The target is a PaaI family thioesterase from an unclassified Paracoccus.

Target sequence: MLLDSACGIAVHSQLGANRGYTTLELKVSYLRGLSERSGKVRATGRTVSVGRRVAFAEATLHDGDGRLCATATSTLLVFDVENRQRAKDLPMTVRGEHGQG

Starting nanobody, numbered sequentially rather than by an antibody scheme: QVQLQESGGGLVQAGGSLRLSCKASGIILVKHDSTWYRQAPGKERELVALIDKTDFTLTVDSVKGRFTISRDNVQNTVYLEMNNLKPEDTAVYYCNAKDLLRLLFYWGQGTQVTVSS

Folding the sequences together gives this model.
């Protein structure tokens, strides 16, 4: 699930700590056979857009020689998550940071 | 009670290395997205590296090739290995764990990293 993780993590990296994500749709295009994934493969994701409730991401998969093996597009749901530590145990700046560009 | 405890910070000269640890109790980190953030004085807290529950990792471009996130499931600990440290890496480093199933997240208290010239 490298391509799904690459898309999800890219979206996660653009979210505040109080936001979560889950994949709604993943489309994968294979450019080279998956059996050629011998050696070190690397998946890289990027966000296309991150809205309040929906995000879109893309990912690529390269082999150990740097050749493009697959691409993916993803649609993700974005939603609120709750801080379960007591407020006294966290720096107060965590919540203030989400409101500033 | 859930607790994330960072350790391993300190003062190091430029070019040096440090290994940060985030040990968890009350949760099982392999079931979470785990993230290292950092906050330099006067700056916004920024994401540095992330590991998901499938061991997929991401590092931001400013530390790519120098920092590596990993997880030890037996010790219930997430690490940040920092190599070739630069003065601009000086910050408080925070561990974060996010449960995307239960919709909850947790912060550690942070550990200071100071890189001198």
């Amino acid at each position: 699930m490298l391509l799904d993780s690459a898309c999800g993590i890219a979206v996660h990296s653009q979210l505040g700590a109080n936001r979560g994500y889950t994949t709604l749709e993943l489309k994968v295009s294979y450019l080279r056979g998956l059996s050629e994934r011998s050696g070190k493969v690397r998946a890289t994701g990027r966000t296309v857009s991150v809205g309040r409730r929906v995000a879109f991401a893309e990912a690529t998969l390269h082999d150990g020689d740097g050749r493009l093996c697959a691409t993916a597009t993803s649609t993700l749901l974005v939603f609120d998550v709750e801080n379960r530590q007591r407020a006294k145990d966290l720096p107060m700046t965590v919540r203030g940071e989400h409101g500033q560009g | 009670q859930v607790q994330l405890q960072e350790s391993g910070g300190g003062l190091v000269q430029a070019g040096g290395s440090l290994r940060l640890s985030c040990k968890a109790s009350g949760i099982i980190l392999v079931k979470h997205d785990s993230t290292w953030y950092r906050q330099a004085p006067g700056k916004e807290r920024e994401l540095v590296a992330l590991i998901d529950k499938t061991d997929f990792t991401l590092t931001v471009d400013s530390v790519k090739g120098r920092f590596t996130i990993s997880r030890d499931n037996v010790q219930n600990t997430v690490y940040l290995e920092m190599n070739n440290l630069k003065p601009e890496d000086t910050a408080v480093y925070y561990c974060n764990a996010k449960d995307l199933l239960r919709l909850l997240f947790y912060w550690g208290q942070g550990t200071q990293v100071t890189v001198s010239s």

Every structure and outcome here comes from computation, not from laboratory measurement.

## Design 1: Y106F

With Y106F in CDR3, the nanobody is predicted to bind more tightly than the starting sequence. The tyrosine rests against target R84 and Q85, while phenylalanine, lacking the hydroxyl, only grazes R84, so the local contacts don't explain the gain. Packing also adjusts elsewhere, with binder D33 settling against target Y21 and binder L100 reaching target F79. This design becomes the parent sequence, the best so far and the base for further changes.

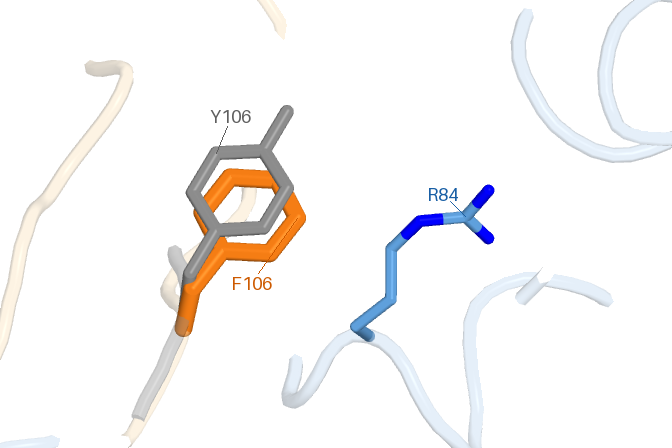
Y106F beside target R84, with the old binder overlaid on the new pose, the old side chain in gray, the new in orange and the target in blue. The close-ups each come from a single predicted structure, whose polar contacts are dashed; the text counts only contacts that most of the models share.

## Design 2: L104R

The binder carrying L104R in CDR3 is predicted to underperform the parent sequence by a wide margin. Leucine only brushes target V81 and E82, and arginine finds no lasting partner. The pose shifts, however, and binder D33 loses its hydrogen bond to target H12 and its packing on H12 and Y21. The cost may lie in that wider disturbance. L104 stays.

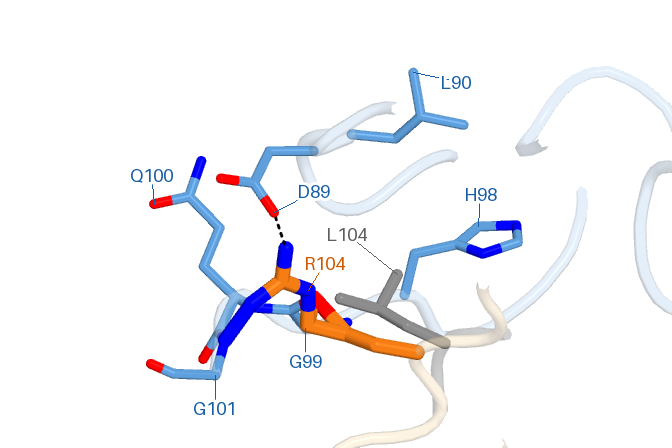
L104R with target D89, L90 and H98 through G101, the old binder overlaid on the new pose.

## Design 3: L100Q

The L100Q variant seems, in the model, to bind far less strongly than the parent sequence. This CDR3 leucine lies against the aromatic rings of target Y21 and F79, and with glutamine the binder cannot be placed reliably. A polar amide is probably a poor match for that greasy surface, and the change is dropped.

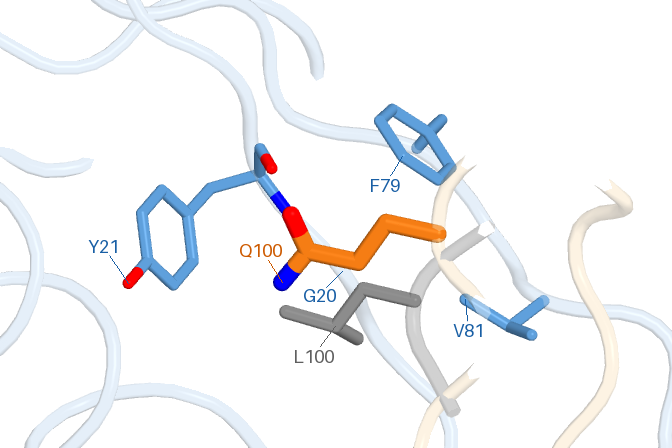
L100Q with target G20, Y21, F79 and V81.

## Design 4: L100V

With L100V, predicted binding is much looser than the parent's. Valine keeps the position hydrophobic, yet no dependable pose emerges. It is shorter than leucine and branches next to the backbone, so it may fail to span target Y21 and F79. Leucine is retained.

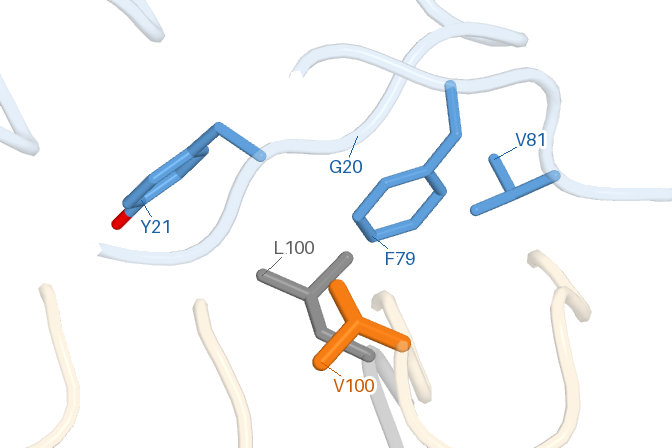
L100V overlaid on the parent's pose, near target G20, Y21, F79 and V81.

## Design 5: F56I

Carrying F56I in CDR2, the binder is expected to fall short of the parent sequence. Phenylalanine covers target L2, S5, A6 and I9 on a helix, plus A43 on a strand. Isoleucine keeps three of these but loses A6 and A43, suggesting that it takes a broad ring to bridge helix and strand. F56 stays.

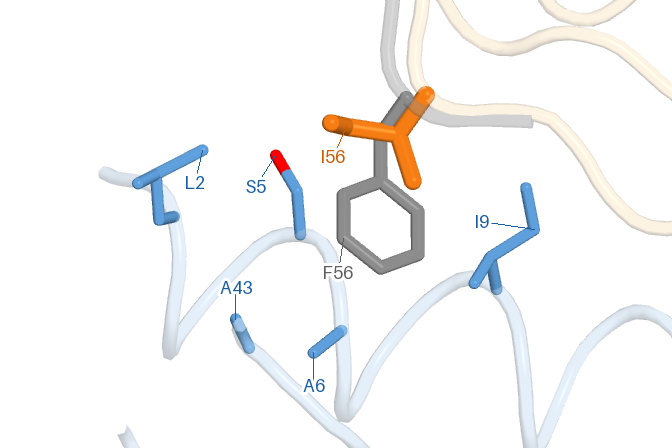
F56I with target L2, S5, A6, I9 and A43.

## Design 6: L58Y

The L58Y variant is predicted to bind much less strongly than the parent sequence. At this CDR2 position, both side chains touch target I9 and S13, but nearby binder L50 loses its contact with S13. The larger ring may disturb a snug fit, though so small a difference in contacts hardly explains so large a drop. The change is discarded.

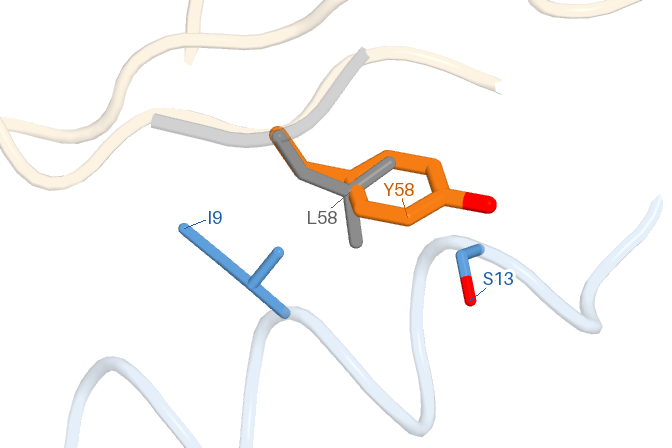
L58Y with target I9 and S13.

## Design 7: L58S

L58S makes modelled binding far looser than the parent's. Leucine's contacts with target I9 and S13 give way to an uncertain pose, perhaps because small, polar serine cannot cover the isoleucine. Taken with the tyrosine result, this points to a medium-sized hydrophobic side chain, and L58 remains.

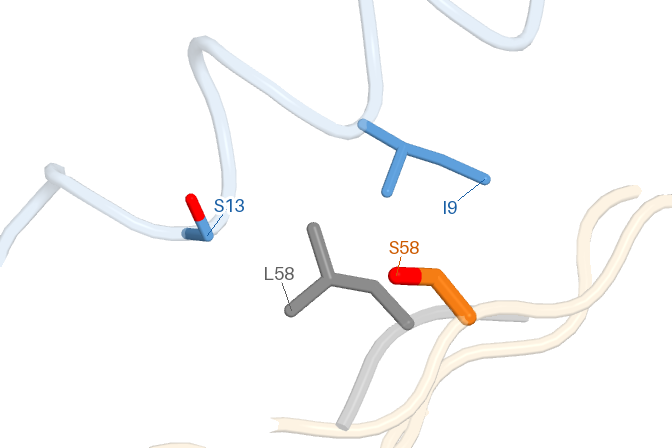
L58S with target I9 and S13.

## Design 8: L100M

The binder with L100M underperforms the parent sequence in predicted binding. Methionine keeps target Y21 and touches G20, but gives up F79. The pose moves, costing binder D33 its packing on target Y21 and binder K98 its contacts with target G16 and A17. A flexible, unbranched chain seems only a partial substitute for leucine's shape, so the parent is unchanged.

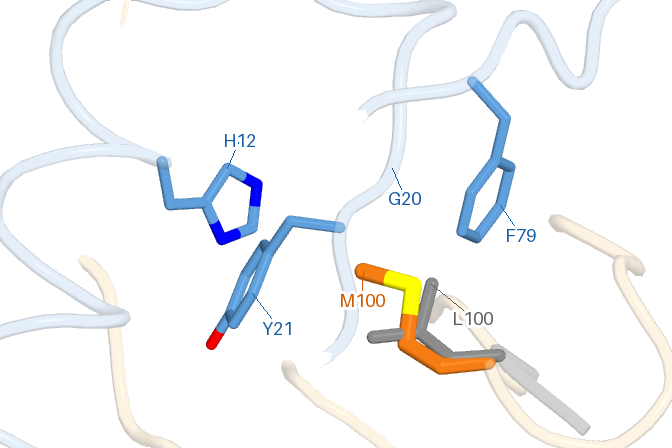
L100M with target H12, G20, Y21 and F79, the old binder overlaid on the new pose.

## Design 9: L50G

By computation, the L50G variant binds far more weakly than the parent sequence. L50, in CDR2, lies across target I9, H12 and S13 on one face of a helix. Glycine leaves no convincing pose, plausibly because removing the side chain opens a gap and loosens the backbone. The leucine is kept.

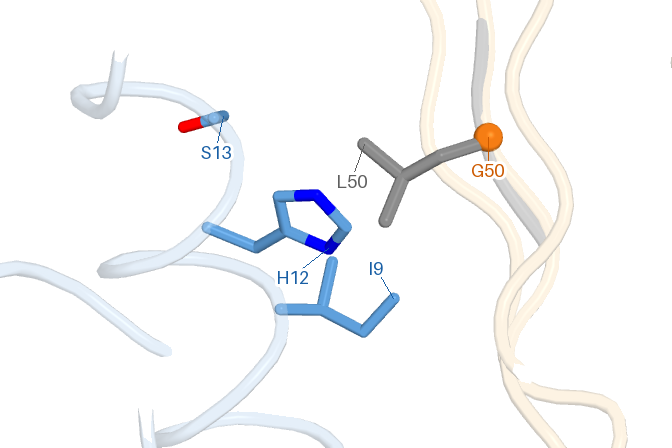
L50G overlaid on the parent's pose, beside target I9, H12 and S13.

## Design 10: K98H

With K98H in CDR3, the expected grip is much looser than the parent's. Lysine lies against target H12 and A17 and hydrogen bonds to H12 and the backbone of G16 and R19. Histidine is shorter, stiffer and mostly neutral, so it probably cannot reach the same partners. The binder's placement becomes uncertain, and K98 stays.

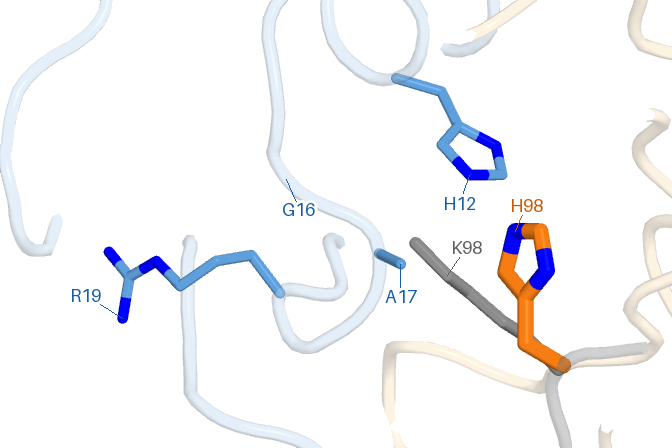
K98H overlaid on the parent's pose, near target H12, G16, A17 and R19.

## Design 11: D33T

The binder carrying D33T in CDR1 is predicted to fall far behind the parent sequence. Aspartate nestles against target H12 and Y21 and hydrogen bonds to both, whereas threonine yields no trustworthy pose. A lone hydroxyl likely cannot replace a carboxylate serving two partners. D33 is retained.

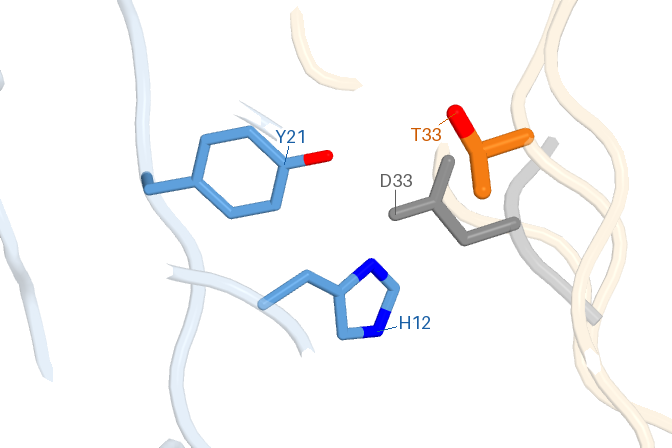
D33T with target H12 and Y21.

## Design 12: L50S

The L50S variant appears, in prediction, to bind far less strongly than the parent sequence. As with glycine, the model cannot settle on a pose. Both results suggest that target I9, H12 and S13 need leucine's nonpolar bulk against them, and the change is set aside.

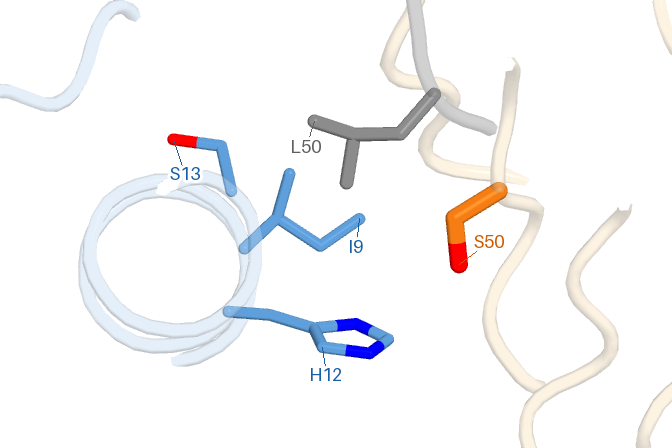
L50S with target I9, H12 and S13.

## Design 13: F56D

F56D loosens predicted binding greatly relative to the parent sequence. The ring that covers target L2, S5, A6, I9 and A43 becomes a short, charged group, and no reliable pose remains. Burying a carboxylate on this mostly nonpolar patch would probably strip away its water with little in return. The parent stands.

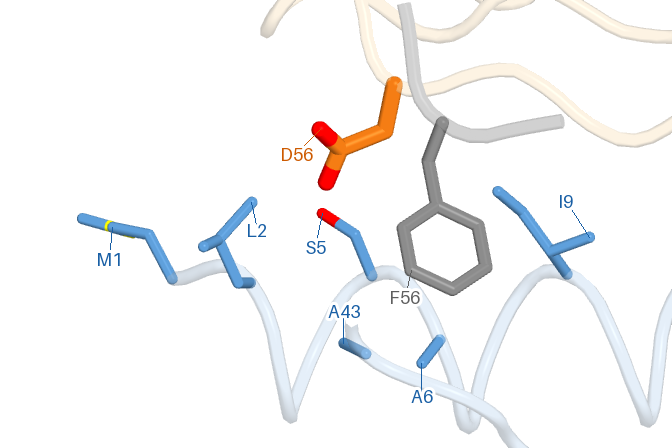
F56D with target M1, L2, S5, A6, I9 and A43.

## Design 14: F105Q

The binder carrying F105Q in CDR3 is predicted to outperform the parent sequence. Phenylalanine sits against target N18, V81, E82 and N83, a largely polar group. Glutamine still touches V81 and N83, and adds hydrogen bonds to target N18, N83 and the backbone of A17. Its own backbone pairs with target R84 as well as E82.

Elsewhere, framework residues Q39 and Y94 reach target T93 and P91, respectively, while binder K98 gains target V81 but loses H12 and G16. The amide's fit to its polar neighbours plausibly outweighs those losses. F105Q joins Y106F in the parent sequence.

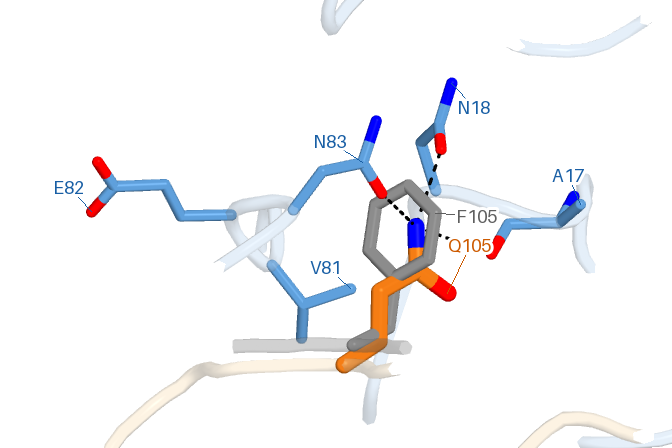
F105Q with target A17, N18, V81, E82 and N83, the old binder overlaid on the new pose.

## Design 15: L100Q

On this updated parent sequence, the L100Q variant is predicted to bind much less strongly. Leucine contacts target G20, Y21 and F79, while glutamine keeps only Y21, adding a hydrogen bond to its backbone. Binder D33 also loses its bond to target H12. The new hydrogen bond apparently cannot repay the lost packing, so L100 stays.

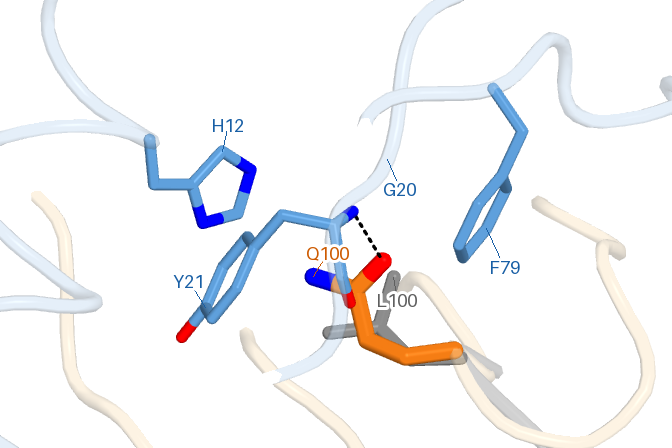
L100Q with target H12, G20, Y21 and F79.

## Design 16: T54S

With T54S in CDR2, the nanobody is expected to bind about as tightly as the parent sequence. Threonine hydrogen bonds to target S5, which serine only skims. That bond may be dispensable because binder D52 also engages S5. With no clear gain, the parent keeps T54.

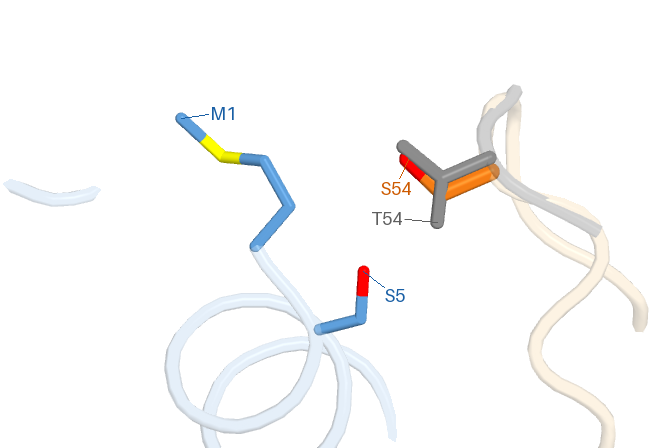
T54S with target M1 and S5.

## Design 17: D52N

The binder carrying D52N in CDR2 trails the parent sequence in modelled binding. Both side chains hydrogen bond to target S5, so the local contact doesn't explain the drop. Farther off, binder Q39, Y94 and K98 lose target T93, P91 and V81, respectively. Removing the charge may weaken the bond to S5 or subtly reseat the binder. D52 remains.

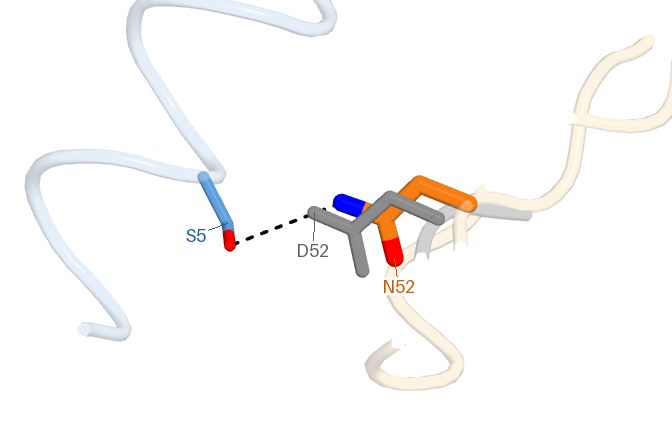
D52N with target S5.

## Design 18: F56Y

The F56Y variant is predicted to bind more strongly than the parent sequence. Tyrosine loses target L2 but preserves the ring's contacts with S5, A6, I9 and A43, and adds a hydrogen bond to the A43 backbone. Unlike isoleucine or aspartate, it keeps the aromatic shape, and its hydroxyl likely supplies the gain. The change is kept.

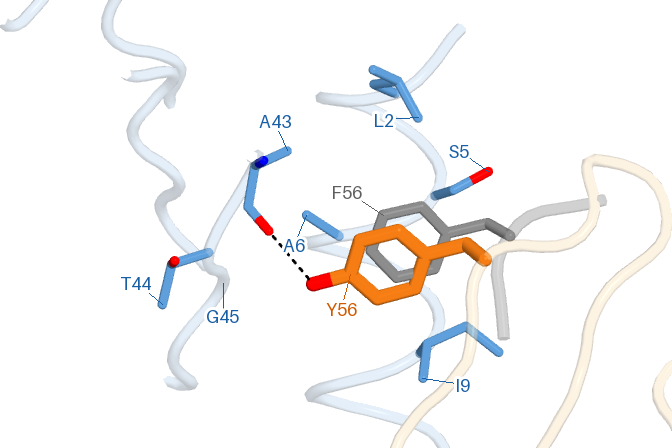
F56Y with target L2, S5, A6, I9 and A43 through G45.

## What this target wants

The best design combines F56Y, F105Q and Y106F. It has a confidently modelled interface and is predicted to bind far better than the starting nanobody.

Final sequence: QVQLQESGGGLVQAGGSLRLSCKASGIILVKHDSTWYRQAPGKERELVALIDKTDYTLTVDSVKGRFTISRDNVQNTVYLEMNNLKPEDTAVYYCNAKDLLRLLQFWGQGTQVTVSS

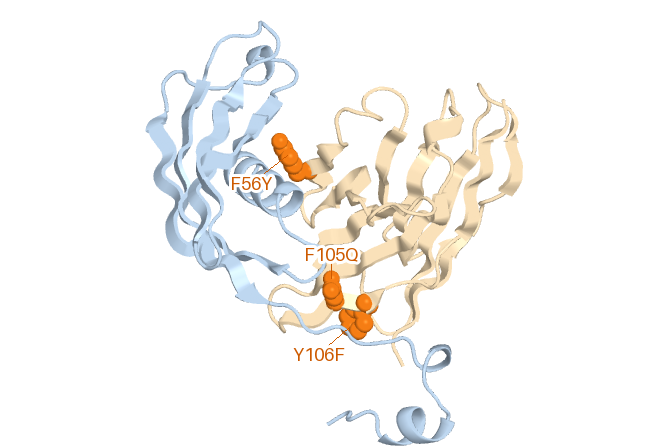
The final complex, with the target pale blue, the binder pale orange and the side chains that differ from the start as orange spheres.

The predictions favor well-fitted hydrophobic cover for the target helix bearing I9, H12 and S13. That means leucines at binder positions 50 and 58, and an aromatic ring at 56, preferably tyrosine, which also bonds to the backbone of target A43. Against target Y21, binder position 100 prefers leucine to valine, methionine or glutamine.

Where the target offers polar partners, the predictions favor side chains that can bond to them: binder D33 for target H12 and Y21, binder D52 for target S5, binder K98 for the backbone around target A17, and binder Q105 for target N18 and N83. Phenylalanine is preferred to tyrosine at binder position 106, while 54 accepts threonine or serine.

The changes to avoid, by these predictions, are shrinking the interface leucines or making them polar, putting tyrosine at 58 or arginine at 104, removing the ring at 56, and trading the charged residues at 33, 52 and 98 for the neutral or mostly neutral ones tried. New hydrogen bonds appear to help when much of the existing packing survives alongside them.